The target was a DUF5519 family protein from Hyphomicrobiales, or possibly one domain of it. Its binding site combined helical surfaces with neighbouring loops, and the binder was a nanobody.

Target sequence: MKSESRFGRSITEEVRSWFGVTVTISRRGETLFMVNRREIGCLYGDSVALFRFDPALRTQLLLAGRVADHPLYPRGSGPAVRRMISETDARDVVRLIWVNYESAIAGFNRRAELAAMPVLAERMVAN

Starting nanobody: EVQLQASGGGLVQAGGSLRLSCAASGRSLSDDTVAWFRQAPGKEREFVTAIIWSGGITSYTDSVKGRFTISRDNAKNTVYLEMNSLKPEDTAVYYCATAERVRSYKGMLTSDKTYWGQGTQVTVSS

Predicted structure:
């Protein structure tokens, strides 16, 4: 069972089925997964996934071997990289996109709650 | 006992509007994905729209984008479907469904944890 060409299609079919996800193709031909204008993952061809994570999570994922540093960026900076050689890699890429999806949903809900309560939001910020 | 009560259907002329409601009892909708499905005579039930947990993100099937709007009122434990510019092909029984934190409509259709309402008829005449 192979094929580098199948990983990108398989991941895209799964992720585009998630509520609120749109798929955009970049000028360089990258597949971008978006939720409410926030990028949750990027595929370069069928062999590489690119992610942006909060620094603490990025460090955890690097130590766990789930992502690597990007070769064109200083260590610890730039997008985190996951190469896809096997189906196990492709499934983990879907899980990594899901992490950013959940974060995007949580951030959206928090902003909506604050906008609905302007007086309370001002008091909570003052603390 | 969980119950979903779908209401607001009726007969309307093409170009008209309707507002459907889905009120839940026995379960809070706040952690749920709530969706509307529809089934026309002789056809399989199809996805129309969903609003995911905590009320922020929505999704629509292509044929209703720009015409239908889903919304949630967590204080009333109710989800609404505003249907504008109705067409004869929108004629169907509309069902609401709810499930905890489901991210796709296929997950709602296949899970035995999904709760379904009894449906409300929408008929659009030419």
């Amino acid at each position: 069972m192979k094929s580098e060409s199948r990983f990108g299609r398989s991941i895209t079919e799964e992720v585009r089925s998630w509520f609120g996800v749109t798929v955009t193709i970049s000028r360089r031909g990258e597949t971008l997964f978006m939720v409410n204008r926030r990028e949750i993952g990027c595929l370069y061809g069928d062999s590489v996934a690119l992610f942006r994570f909060d620094p603490a999570l990025r460090t955890q994922l690097l130590l766990a071997g789930r992502v690597a540093d990007h070769p064109l960026y200083p260590r610890g900076s730039g997008p985190a990289v996951r190469r896809m050689i096997s189906e196990t890699d492709a499934r983990d890429v879907v899980r990594l996109i899901w992490v950013n999806y959940e974060s995007a949903i949580a951030g959206f809900n928090r902003r909506a709650e604050l906008a609905a309560m302007p007086v309370l939001a001002e008091r909570m910020v003052a603390n | 006992e969980v119950q979903l009560q779908a209401s607001g259907g009726g007969l309307v002329q093409a170009g008209g509007s309707l507002r459907l409601s889905c009120a839940a009892s026995g379960r809070s909708l706040s952690d749920d994905t709530v969706a509307w499905f529809r089934q026309a005579p002789g056809k399989e039930r199809e996805f129309v729209t969903a609003i995911i947990w905590s009320g922020g993100i929505t999704s629509y099937t292509d044929s209703v984008k720009g015409r239908f709007t889903i919304s949630r009122d967590n204080a009333k434990n109710t989800v609404y479907l505003e249907m504008n510019s109705l067409k004869p092909e929108d004629t169907a029984v509309y069902y609401c469904a709810t499930a905890e934190r489901v991210r796709s409509y296929k997950g709602m259709l296949t899970s035995d944890k999904t709760y379904w309402g009894q449906g409300t008829q929408v008929t659009v005449s030419s």

Numbering ran sequentially along each chain, not by an antibody scheme. At the start, binder Thr33, Phe47, Ala50, Ile52, Ser59 and Tyr105 surrounded target Phe19. The nanobody's second binding loop, CDR2, lay against target Ile105, while its third, CDR3, reached target Glu14, Ser17, Trp18 and Trp98. All structures and outcomes here were computed, and none was checked by experiment.

## Round 1

Changing binder valine 102 to tyrosine and serine 104 to glycine was predicted to diminish binding. Val102 had grazed target Phe19, and Ser104 had rested on target Ser17. The variant could not be placed reliably, so added bulk and a looser loop were only possible causes. The starting design remained the current lead.

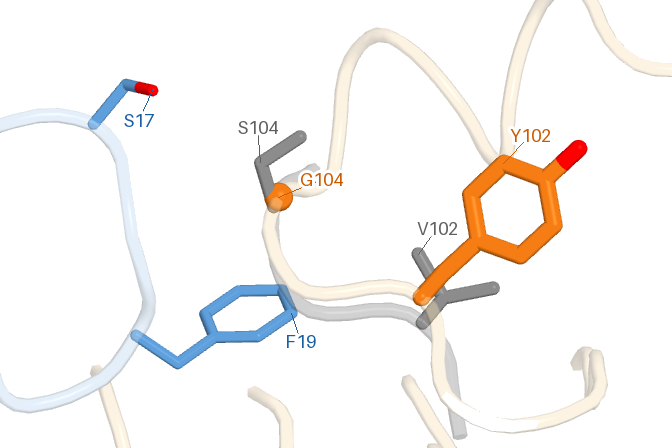
Serine 104 to glycine and valine 102 to tyrosine, with old side chains gray, new ones orange, and target Ser17 and Phe19 blue. In every panel, a dashed line is a polar contact in that particular model; the text goes by what most predictions agree on, which may be fewer bonds.

## Round 2

With threonine 58 to histidine and serine 59 to tyrosine, computed binding went down. In CDR2, Thr58 had lightly touched target Gly20, and Ser59 had bordered target Phe19. Two rings may have crowded this spot, but no dependable structure emerged to show it. Both were discarded.

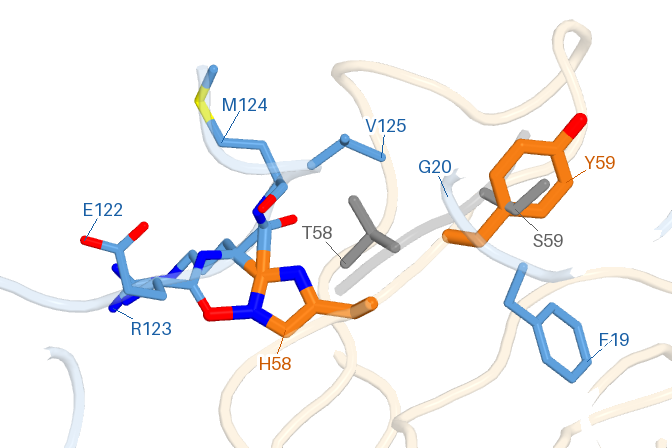
Serine 59 to tyrosine and threonine 58 to histidine, with target Phe19, Gly20 and Glu122 through Val125.

## Round 3

Glycine 55 to valine, arginine 103 to tyrosine and glycine 107 to methionine were together predicted to stabilize the complex, and all were kept.

Binder Arg103 had formed a salt bridge with target Glu14 and leaned on Trp18 and Trp98. Tyr103 preserved its backbone hydrogen bond to target Phe19 but lay against Trp98, Tyr101 and Ile105, a largely nonpolar patch suited to a ring. Val55 gained contact with target Phe108 and Asn109, while Met107 found no steady partner. Binder Ile52, Trp53 and Ile57 let go of target Ile105. The new packing plausibly outweighed the losses, though no substitution was tested alone.

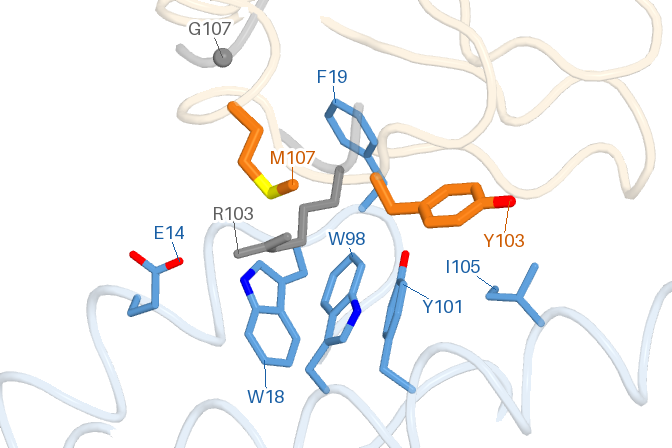
Arginine 103 to tyrosine and glycine 107 to methionine, with target Glu14, Phe19, Trp98, Tyr101 and Ile105.

## Round 4

Tyrosine 105 to arginine and methionine 108 to arginine gave a design far inferior by the score, which was dropped. Both original CDR3 residues had touched target Phe19, and Tyr105 also met Ser17. Burying charge beside a nonpolar ring is costly, but without a trustworthy pose neither arginine could be singled out.

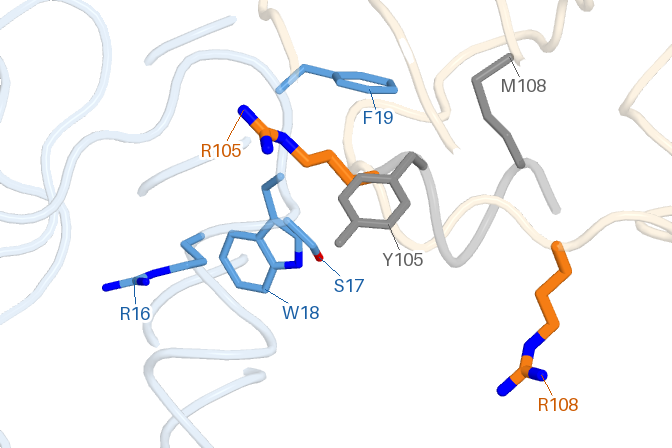
Tyrosine 105 and methionine 108 to arginine, overlaid on the earlier pose with target Arg16 through Phe19.

## Round 5

Computed binding went up with aspartate 31 to arginine and methionine 108 to leucine, making this the current lead. Leu108 maintained the nonpolar contact with target Phe19, and position 31 in CDR1 had no steady partner before or after. Elsewhere, binder Arg101 gained a salt bridge to target Glu102 and Ile52 regained target Ile105, while Tyr105 and Lys106 left target Ser17. The benefit may therefore have been indirect.

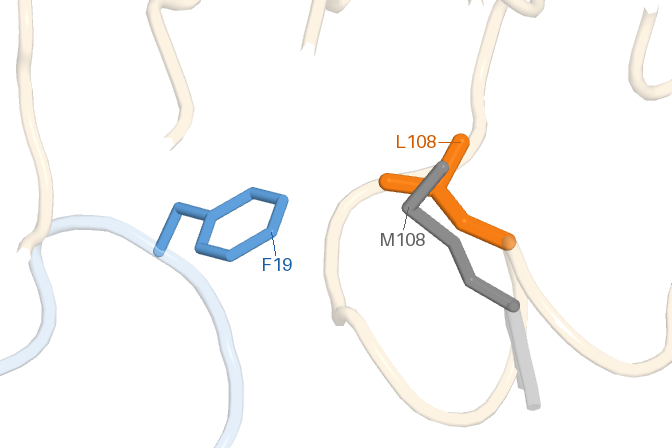
Methionine 108 to leucine, with target Phe19.

## Round 6

Alanine 50 to tyrosine and isoleucine 52 to methionine were predicted to destabilize the complex and were not kept. Tyr50 retained target Phe19 and added a hydrogen bond to the Gly20 backbone. However, the binder shifted, Met52 lacked the contact with target Ile105, and binder Phe47 and Ser59 came off Phe19. The larger ring may have displaced its neighbours.

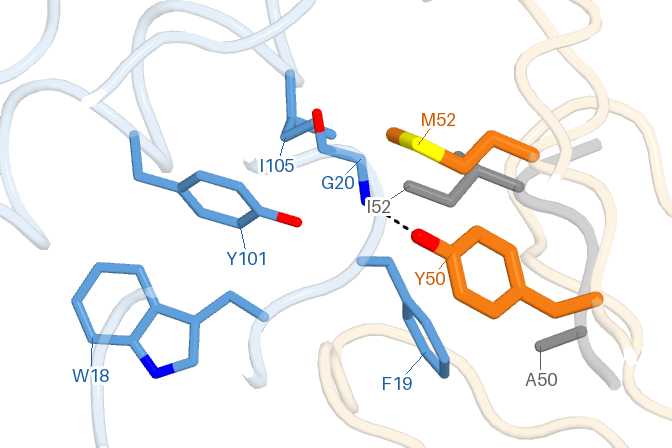
Isoleucine 52 to methionine and alanine 50 to tyrosine, with target Phe19, Gly20 and Ile105.

## Round 7

After isoleucine 57 to valine and leucine 108 to arginine, computed binding went down sharply, and the current lead stood. Ile57 had touched target Asn36, and Leu108 target Phe19. As in round 4, a variant bearing Arg108 had no reliable pose, suggesting that this position needed a nonpolar side chain, although shortening residue 57 may have contributed.

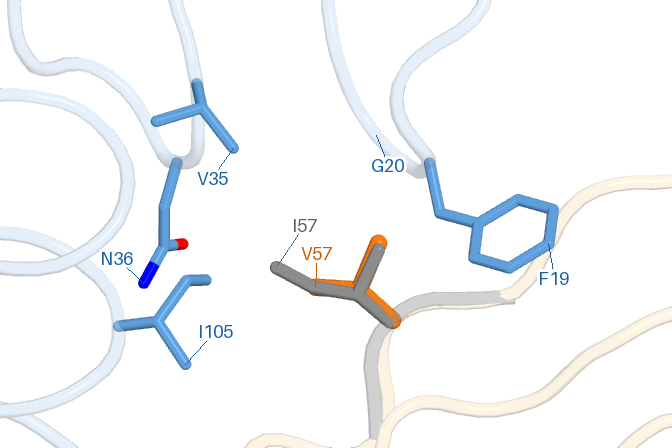
Isoleucine 57 to valine, overlaid on the earlier pose with target Phe19, Val35, Asn36 and Ile105.

## Round 8

Arginine 31 to asparagine with serine 104 to phenylalanine was predicted to diminish binding greatly, and the pair was rejected. Arg31 had made no lasting contact, whereas Ser104 had sat against target Trp18. A phenyl ring may not have fitted there, though the new arrangement was too uncertain to confirm this.

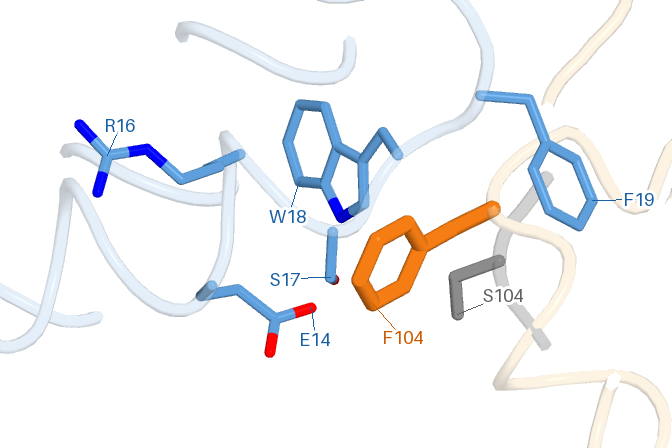
Serine 104 to phenylalanine, overlaid on the earlier pose with target Ser17, Trp18 and Phe19.

## Round 9

Two reversions, arginine 31 to aspartate and tyrosine 103 to arginine, proved far inferior by the score and were set aside. Position 31 still had no steady partner. Arg103 kept the backbone bond and contacts with target Trp98 and Tyr101, but lost Ile105. It formed a salt bridge with target Glu102 while binder Arg101 lost its own, apparently trading one bridge for another at the cost of packing.

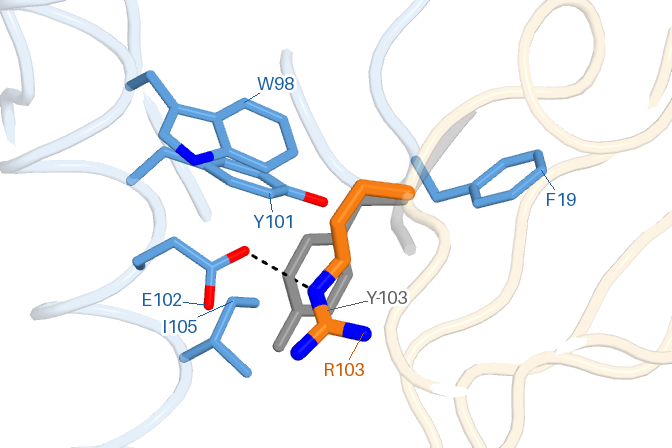
Tyrosine 103 to arginine, with target Phe19, Trp98, Tyr101, Glu102 and Ile105.

## Round 10

Valine 102 to alanine and lysine 113 to aspartate were predicted to boost binding and were carried forward. Their own contacts explained little: Ala102 only brushed target Phe19, and position 113 had no steady contact. Elsewhere in CDR3, Tyr103 gained a hydrogen bond to target Glu102 and Met107 reached target Trp98, while Tyr105 eased off Phe19. The loop may have settled more favourably.

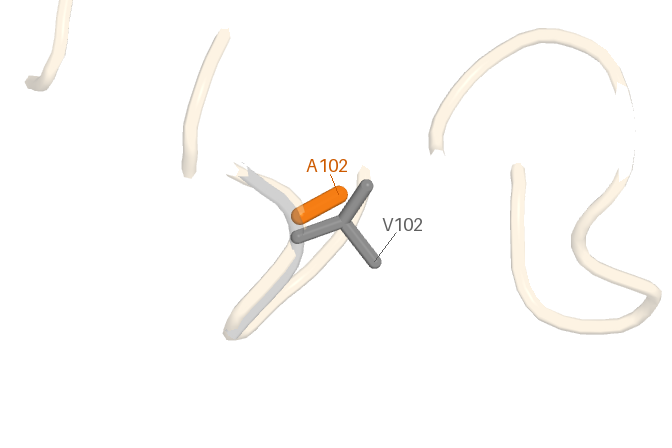
Valine 102 to alanine, with the old binder overlaid on the new pose and no target residue near enough to draw.

## Round 11

Valine 55 to leucine, isoleucine 57 to methionine and serine 104 to phenylalanine were predicted to destabilize the complex severely, and none was retained. The original residues had contacted target Ile105, Asn36, and Ser17 with Trp18, respectively. No credible pose was found. This second setback with Phe104 hinted at limited room there, without clearing the CDR2 substitutions.

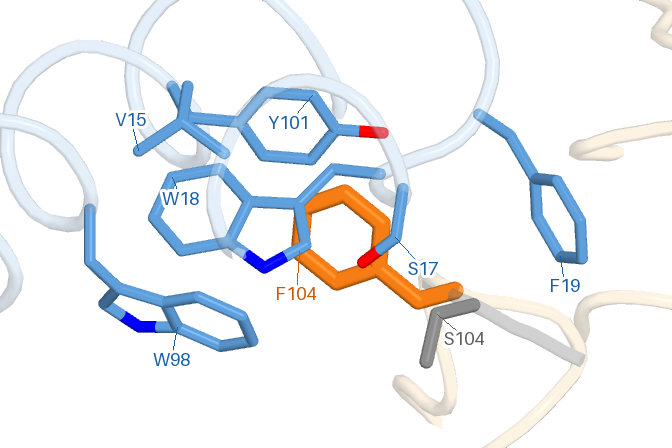
Serine 104 to phenylalanine, overlaid on the earlier pose with target Ser17, Trp18, Phe19 and Trp98.

## Round 12

Tyrosine 103 to phenylalanine and lysine 106 to glutamate sent computed binding far down, leaving the current lead unchanged. In a shifted pose, Phe103 kept its nonpolar contacts but, lacking a hydroxyl, lost the hydrogen bond to target Glu102. Lys106 had touched target Met124, whereas Glu106 sat near the similarly charged target Glu14. Both the missing bond and the repulsion could have mattered.

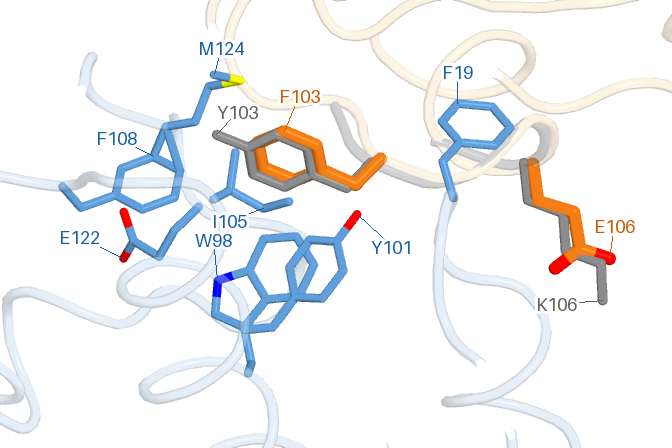
Tyrosine 103 to phenylalanine and lysine 106 to glutamate, with target Phe19, Trp98, Tyr101, Ile105 and Met124.

## Round 13

Isoleucine 52 to leucine and tyrosine 105 to arginine yielded a design superior by the score, which became the current lead. The contacts did not explain why: Leu52 still met target Phe19 and Ile105, and binder residue 105 still only skimmed Phe19. Tolerance of Arg105 here made Arg108 the likelier problem in round 4.

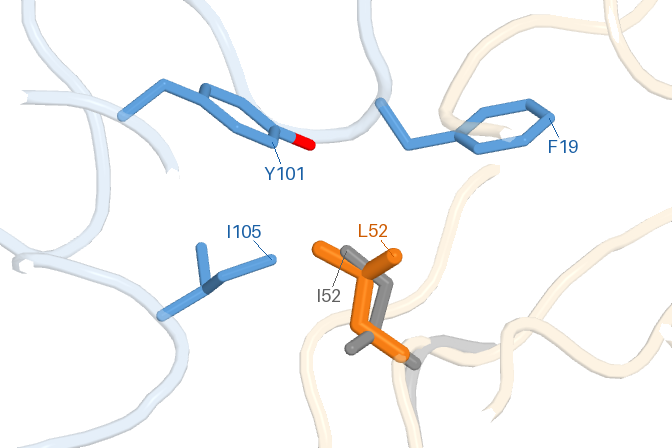
Isoleucine 52 to leucine, with target Phe19, Tyr101 and Ile105.

## Round 14

Serine 54 to tryptophan and arginine 101 to phenylalanine were predicted to diminish binding markedly and were discarded. Trp54 kept a hydrogen bond to the backbone of target Ile105 and added contact with Asn109. Uncharged Phe101, however, could not form the salt bridge to target Glu102, and binder Tyr103 lost that partner too. Releasing Glu102 probably outweighed the extra packing.

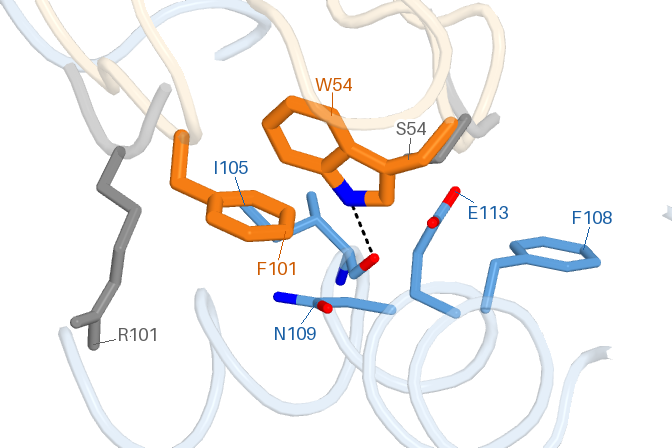
Arginine 101 to phenylalanine and serine 54 to tryptophan, with the old binder overlaid on the new pose beside target Ile105, Phe108, Asn109 and Glu113.

## Round 15

With arginine 101 to valine and arginine 105 to tyrosine, computed binding went down steeply, so neither was kept. Tyr105 settled against target Phe19, but Val101 lost the bridge to target Glu102, and several CDR2 contacts changed. Removing Arg101 also ended its proximity to the positive target Arg110, a relief that seemed too small to compensate.

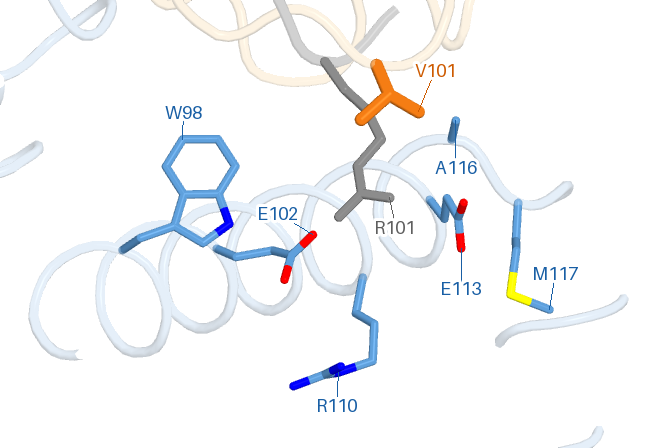
Arginine 101 to valine, with target Trp98, Glu102 and Arg110.

## Round 16

The combination of leucine 52 to proline, valine 55 to isoleucine and serine 104 to alanine was far inferior by the score and was dropped. The binder moved: Pro52 lost target Ile105, Ile55 met target Ala112 instead of Ile105, and Ala104 kept target Trp18 but not Ser17. Hydrogen bonds from binder Ser54 to Ile105 and Tyr103 to Glu102 also vanished. Proline may have distorted CDR2, though its effect was not isolated.

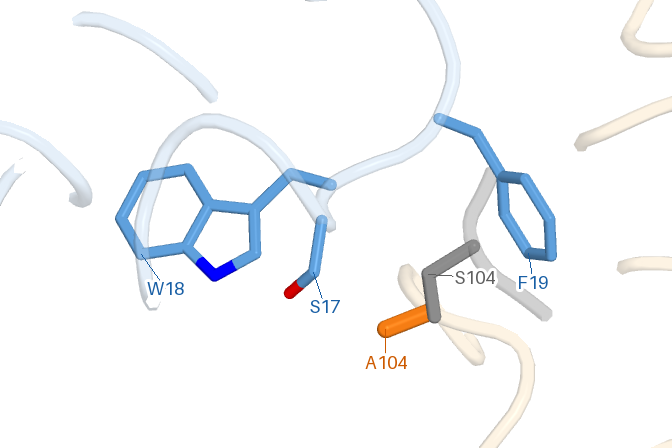
Serine 104 to alanine, with target Ser17, Trp18 and Phe19.

## Round 17

Threonine 33 to valine and arginine 101 to glycine were predicted to destabilize the complex strongly and were rejected. Val33 in CDR1 preserved contact with target Phe19, while Gly101 merely grazed target Trp98. The salt bridge and binder Tyr103's contacts with target Glu102 disappeared, and Ser59 left Phe19. The loss of Arg101 again seemed the likelier cause.

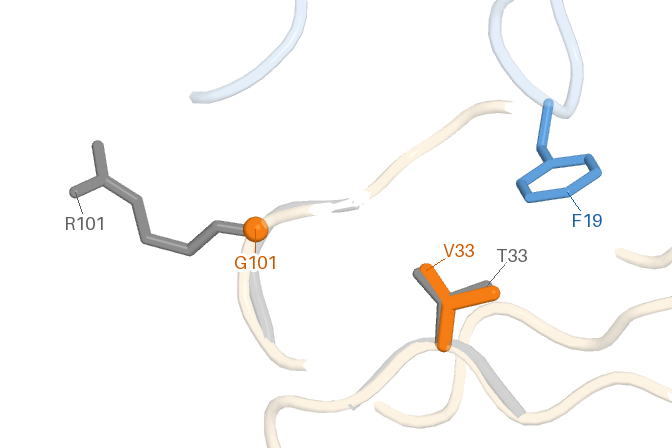
Arginine 101 to glycine and threonine 33 to valine, with the old binder overlaid on the new pose beside target Phe19.

## What the predictions favoured

The best design came from round 13 and carried the substitutions of rounds 3, 5, 10 and 13. It was far superior to the start by the score, with a confidently modelled interface.

Final nanobody: EVQLQASGGGLVQAGGSLRLSCAASGRSLSRDTVAWFRQAPGKEREFVTAILWSVGITSYTDSVKGRFTISRDNAKNTVYLEMNSLKPEDTAVYYCATAERAYSRKMLLTSDDTYWGQGTQVTVSS

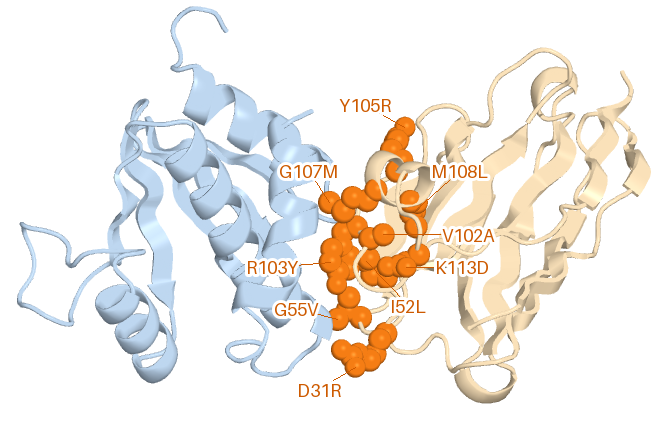
The final complex, with the target pale blue, the binder pale orange and side chains differing from the start as orange spheres.

The predictions favoured enclosing target Phe19 with binder Thr33, Phe47, Ala50, Leu52, Ser59 and Leu108, keeping positions 50 and 59 small and 52 and 108 nonpolar. Alongside, binder Ser54 and Val55 held target Ile105, and Ile57 met target Asn36.

In CDR3, they favoured tyrosine at 103, whose ring covered target Trp98, Tyr101 and Ile105 while it hydrogen-bonded to Glu102, and arginine at 101 to pair with that same glutamate. Small Ser104 suited target Ser17 and Trp18, and nonpolar Met107 lay on target Trp18 and Trp98.

Because substitutions always came in groups, the things to avoid remained inferences. The best supported were replacing binder Arg101 or Tyr103, placing arginine at 108, and placing phenylalanine at 104. Single rounds also argued against glutamate at 106, proline at 52, and bulky rings at 50 or 59.